Mutating a minibinder against a winged helix-turn-helix regulator

The target is a winged helix-turn-helix transcriptional regulator from Acidobacteriota.

Target sequence: MAKRRIDGGARLGALVEAAKGLAHPARLRLLGMLATGELCVCQMTAVIGLAPSTVSRHLSVLARGGLVAERKEGKLVFYRLNEEGIAADLLAALVGELATDATAKADRAEIVRLRRIPVATLCAADLDLVAIGVRRPSAAPRPTAGA

Starting binder sequence: PPPPPPSAEEEYEALWQARQELIRQLRPIVRRFLRQRRQQGGPQTEEEYQRLEEQFEQQVKRLLDSFERRSQRPWRRYRRRERRRRRRRRRRRA

All structures and outcomes here are computed predictions, and none has been checked by experiment.

Trial 1. What does A18S+R31Y+F56V do to the starting binder? Prediction: The combination is strongly deleterious, leaving no reliable placement on the target. Binder Arg31 had formed a salt bridge with target Glu97, and binder Phe56 had rested against target Ala23, Pro25 and Leu28. Tyrosine lacks the charge and valine the reach, so either could be responsible; binder Ala18 was only marginally involved.

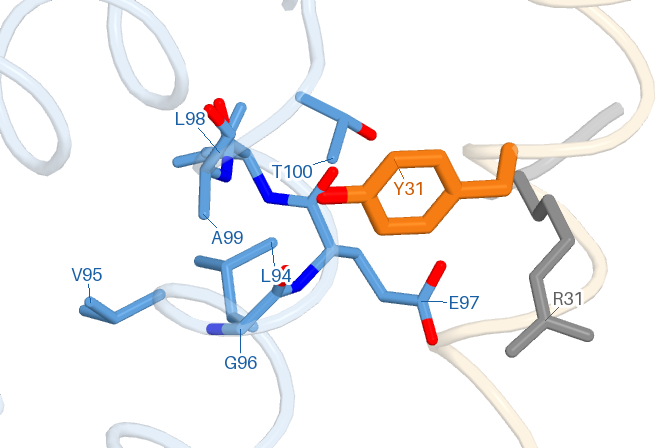
R31Y near target Glu97 and Leu98, with the old side chain gray, the new one orange and target residues blue. Dashes in these pictures mark polar contacts in a single prediction; a bond that most other predictions lack is treated as absent in the text.

Trial 2. How does the starting binder respond to E11Q+L26Q? Prediction: The modelled interaction gets much weaker, and the binding position becomes uncertain. Binder Glu11 only brushed target Arg5 through Gly8, and binder Leu26 grazed target Leu22 and Leu90. Such light contacts hardly explain the loss, though a polar glutamine may sit poorly beside those leucines.

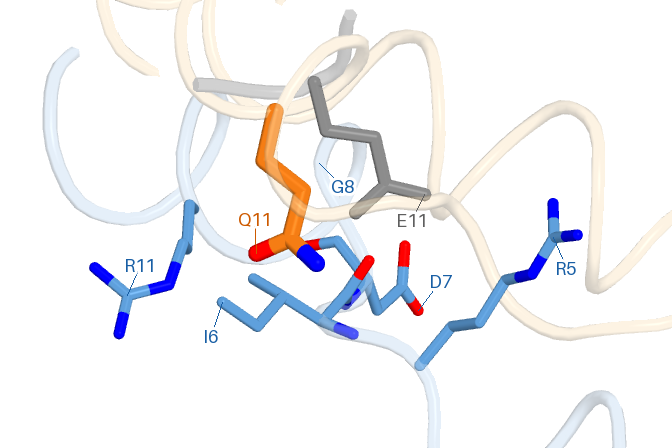
E11Q near target Arg5, Asp7 and Arg11.

Trial 3. What follows from Q72T+E82P, both in the binder's second helix? Prediction: The pair is neutral, so the starting binder remains the working design. Threonine gives up the faint touch of binder Gln72 on target Gly9, and position 82 has no consistent target contact either way.

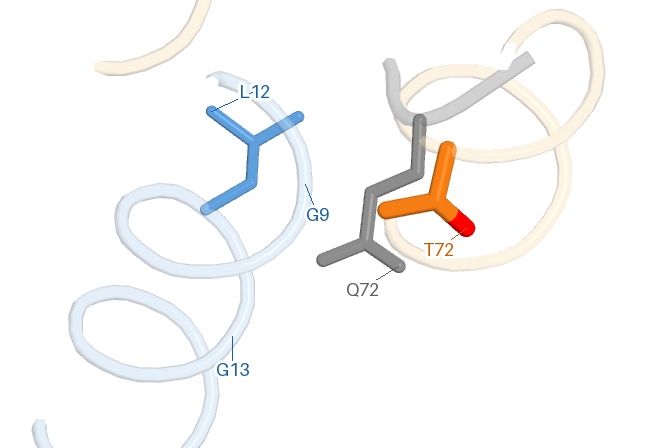
Q72T near target Gly9 and Leu12.

Trial 4. How does P5E+R37Y+E68K fare? Prediction: It is highly deleterious, with no dependable complex. Binder Arg37 had paired with target Asp101 and touched Thr103, while binder Glu68 lay against target Val16. Binder Pro5, in a loop, had no regular contact. Removing a salt bridge or reversing a charge could hurt, but the effects cannot be separated.

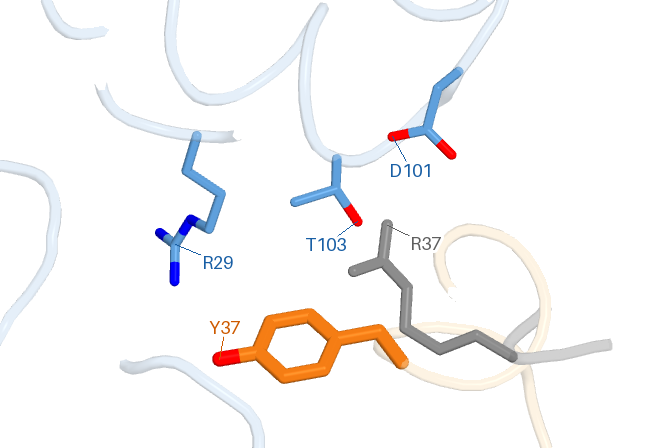
R37Y near target Asp101 and Thr103.

Trial 5. What is the effect of L15R+E57L? Prediction: The modelled interaction weakens greatly, and no clear binding arrangement emerges. Binder Leu15 had nestled against target Arg11, Leu12 and Ile86, so arginine would bring positive charge into a largely greasy spot beside another arginine. That is a plausible cause, although the replaced binder Glu57 also had a contact, with target Pro25.

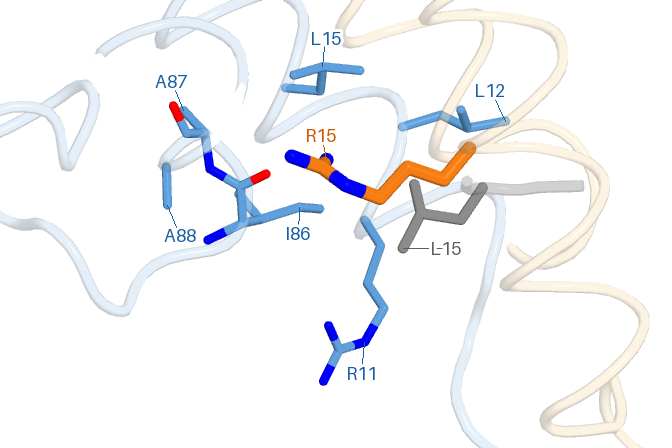
L15R near target Arg11, Leu12 and Ile86.

Trial 6. What happens with Y12R+R19E in the binder's first helix? Prediction: The pair is beneficial and enters the working design. Binder Arg19 had made a salt bridge with target Asp89. Glu19 instead hydrogen-bonds to the backbone of target Asp89 and Leu90, while still touching target Leu15. Exposed backbone NH groups at the start of a helix suit a carboxylate, which may outweigh repulsion from Asp89. Binder position 12 makes no lasting contact, but an indirect contribution remains possible.

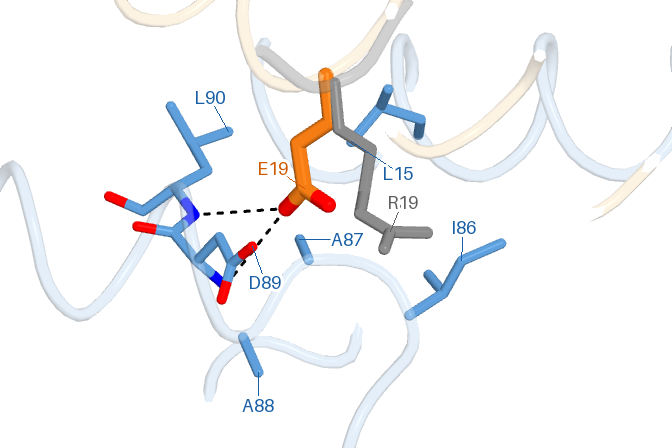
R19E near target Leu15, Asp89 and Leu90.

Trial 7. How does the working design take E19F+R27D? Prediction: The result is severely deleterious, and the binder has no convincing placement. Phenylalanine cannot make the backbone hydrogen bonds of binder Glu19. Aspartate replaces the salt bridge between binder Arg27 and target Glu97 with a potential repulsion. Either could contribute.

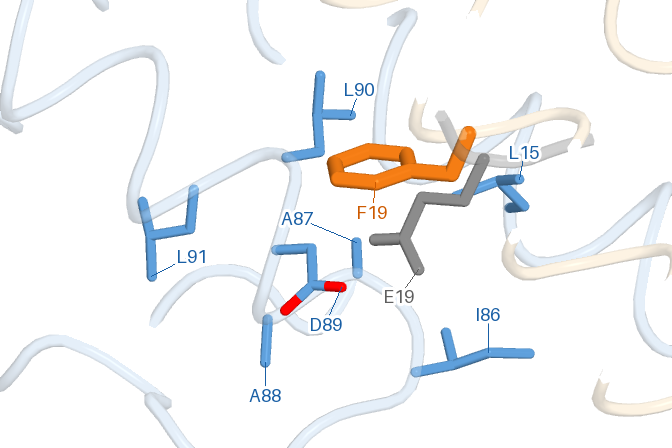
E19F near target Ala88, Asp89 and Leu90.

Trial 8. What does L34I+R38H do? Prediction: The modelled interaction gets stronger, and both mutations are carried forward. Binder Arg38 had scarcely reached target Thr103, whereas His38 hydrogen-bonds to target Asp101 and lies against Ala102 and Thr103. Binder Ile34 keeps the leucine's contact with target Asp101 but loses Leu98. The compact, polar histidine therefore looks the likelier source of the gain.

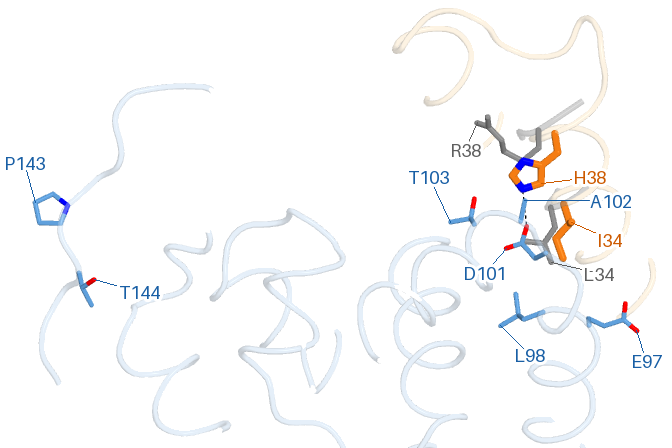
R38H and L34I near target Leu98, Asp101 and Thr103.

Trial 9. What comes of I34L+Q55K? Prediction: This pair is neutral and is not kept. Binder Leu34 reaches target Glu97 and Leu98 as well as Asp101, while binder position 55 stays out of the interface. Leucine and isoleucine seem about equally acceptable, which supports the case for His38 in trial 8.

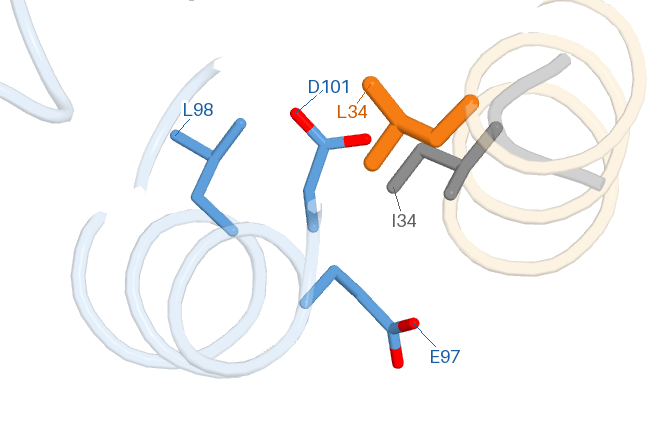
I34L near target Glu97, Leu98 and Asp101.

Trial 10. How does Q17L+E57F+Y78L perform? Prediction: The modelled interaction becomes far weaker, without a trustworthy binding position. Binder Glu57 had lain against target His24 and Pro25, whereas binder Gln17 had no stable contact and Tyr78 only skimmed target Ile6. As in trial 5, a hydrophobic residue at position 57 accompanies a large loss, but neither trial isolates it.

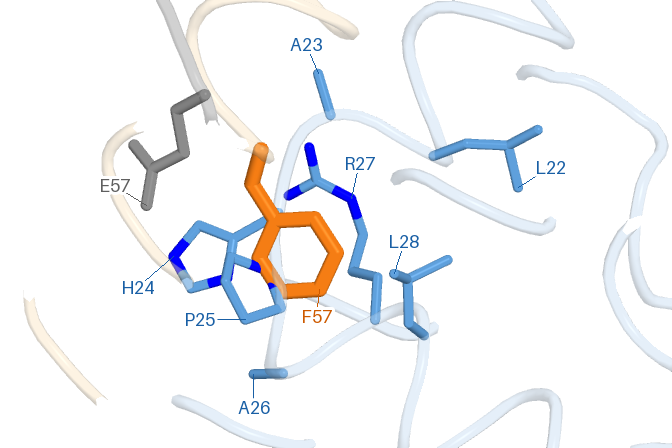
E57F near target His24 and Pro25.

Trial 11. What is the outcome of I34S+R37M? Prediction: It is neutral, and the working design stays unchanged. Binder Met37 loses the arginine's salt bridge to target Asp101, while binder Ser34 gains a hydrogen bond to that same residue. The new bond may compensate, or His38 may already serve Asp101 well enough. The salt bridge appears dispensable in this setting.

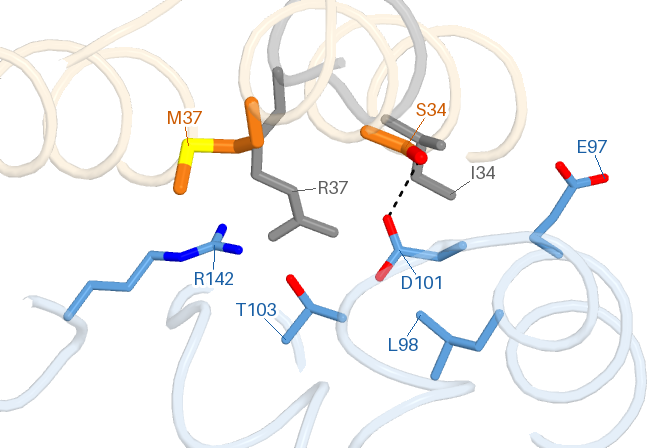
I34S and R37M near target Asp101 and Thr103.

Trial 12. What about E11Q+R27G? Prediction: The pair is strongly deleterious, and the complex cannot be modelled with confidence. Glycine removes the packing and salt bridge of binder Arg27 with target Glu97, and it tends to destabilize helices. Binder Glu11 had no persistent contact, yet E11Q also featured in the loss in trial 2, so it cannot be dismissed.

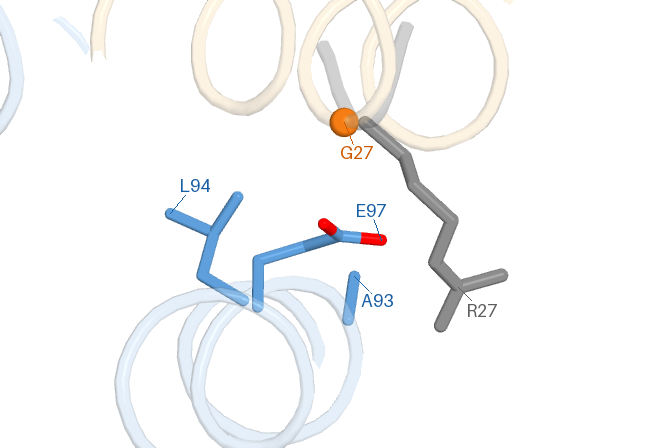
R27G near target Ala93, Leu94 and Glu97.

Trial 13. How does E10S+R27M+I34L fare? Prediction: The set is beneficial and joins the working design. Binder Met27 trades the salt bridge with target Glu97 for nonpolar contact with Ala93. Binder Leu34 again reaches target Glu97 and Leu98, and binder Ser10 has no regular partner. Since I34L brought no gain in trial 9, methionine is a plausible, unproven contributor. Position 27 may need a long, helix-friendly side chain more than a positive charge.

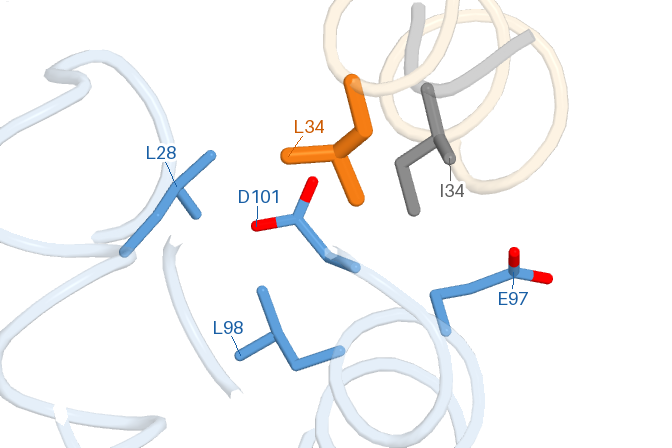
I34L near target Glu97, Leu98 and Asp101.

Trial 14. What does L22F+F56H do to the working design? Prediction: The modelled interaction gets much weaker, and the binder shifts on the target. Binder His56 hydrogen-bonds to the backbone of target Leu22 and still touches Ala23, but loses the phenylalanine's contacts with Pro25 and Leu28. Binder Phe22 adds target Ala19 to its contact with Leu15. Binder Trp16 and Glu19 both lose hydrogen bonds to target Asp89. Extra bulk at 22 or poorer hydrophobic coverage at 56 could drive the displacement.

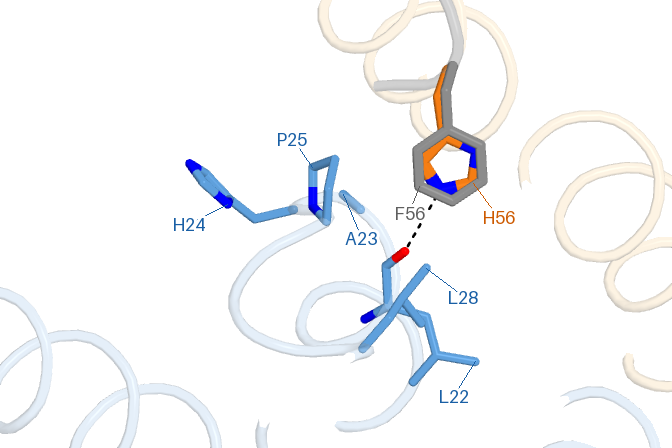
F56H near target Leu22, Ala23, Pro25 and Leu28.

Trial 15. What results from A8D+E53A+F67Y? Prediction: The combination is deleterious. Binder Asp8 gains a salt bridge with target Arg5, and binder Ala53 still touches target Pro25. However, binder Tyr67 only grazes target Val16, where phenylalanine had packed, perhaps because its hydroxyl suits that nonpolar surface poorly. Binder Trp16 and Glu19 again lose their hydrogen bonds to target Asp89.

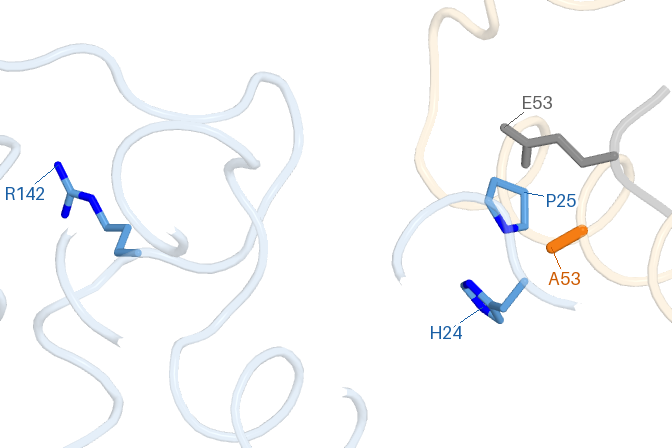
E53A near target His24 and Pro25.

Trial 16. How does A8D+L64I compare with the working design? Prediction: It is neutral and is not adopted. Binder Ile64 covers target Ala19 and Lys20 as leucine did, and binder Asp8 again pairs with target Arg5 without a net gain. This points toward E53A or F67Y as the cause of the loss in trial 15. The hydrogen bond from binder Trp16 disappears here too, so it seems inessential.

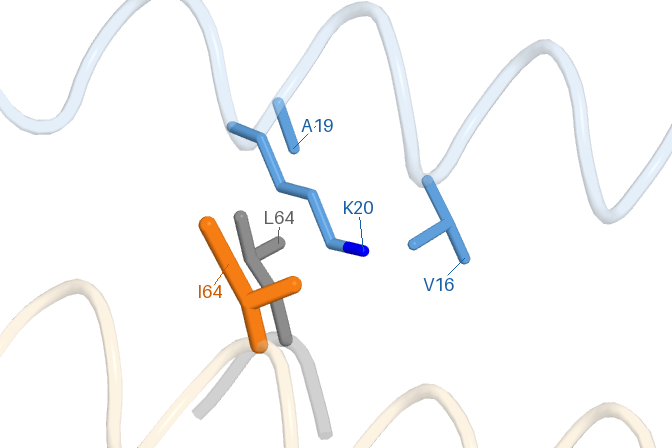
L64I near target Val16, Ala19 and Lys20.

The best design overall is that of trial 13, carrying E10S+Y12R+R19E+R27M+R38H, with Leu34 restored. Its modelled interface is confident, and its predicted interaction is much stronger than the starting binder's.

Final binder sequence: PPPPPPSAESEREALWQAEQELIRQLMPIVRRFLRQRHQQGGPQTEEEYQRLEEQFEQQVKRLLDSFERRSQRPWRRYRRRERRRRRRRRRRRA

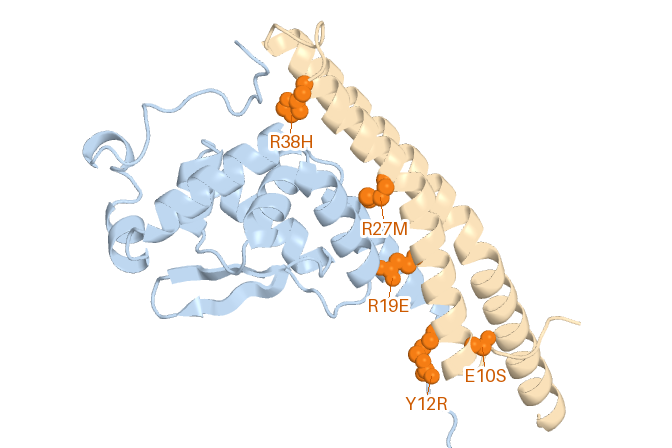
The whole final complex, with the target pale blue, the binder pale orange and side chains that differ from the start as orange spheres.

For this target, the predictions favor hydrophobic packing from both binder helices, supported by well-placed polar groups. On the first helix, that means leucines at 15 and 22 against target Leu12 and Leu15, with Ile23 and Met27 against target Ala93. Binder Glu19 meets the target backbone at Ala88 through Leu90, Arg31 pairs with target Glu97, and His38 hydrogen-bonds to target Asp101 and Thr103. Binder positions 34 and 37 appear more tolerant.

On the second helix, the predictions favor phenylalanine at 56 over target Ala23, Pro25 and Leu28, glutamate at 57 beside target His24 and Pro25, leucine or isoleucine at 64, and phenylalanine at 67 against target Val16.

They disfavor positive charge at binder position 15, aromatic residues at 19 or 22, glycine or aspartate at 27, smaller or polar residues at 56, and hydrophobic residues at 57; glutamine at 11 is also suspect. Each warning rests on mutations made in combination, so none is established on its own.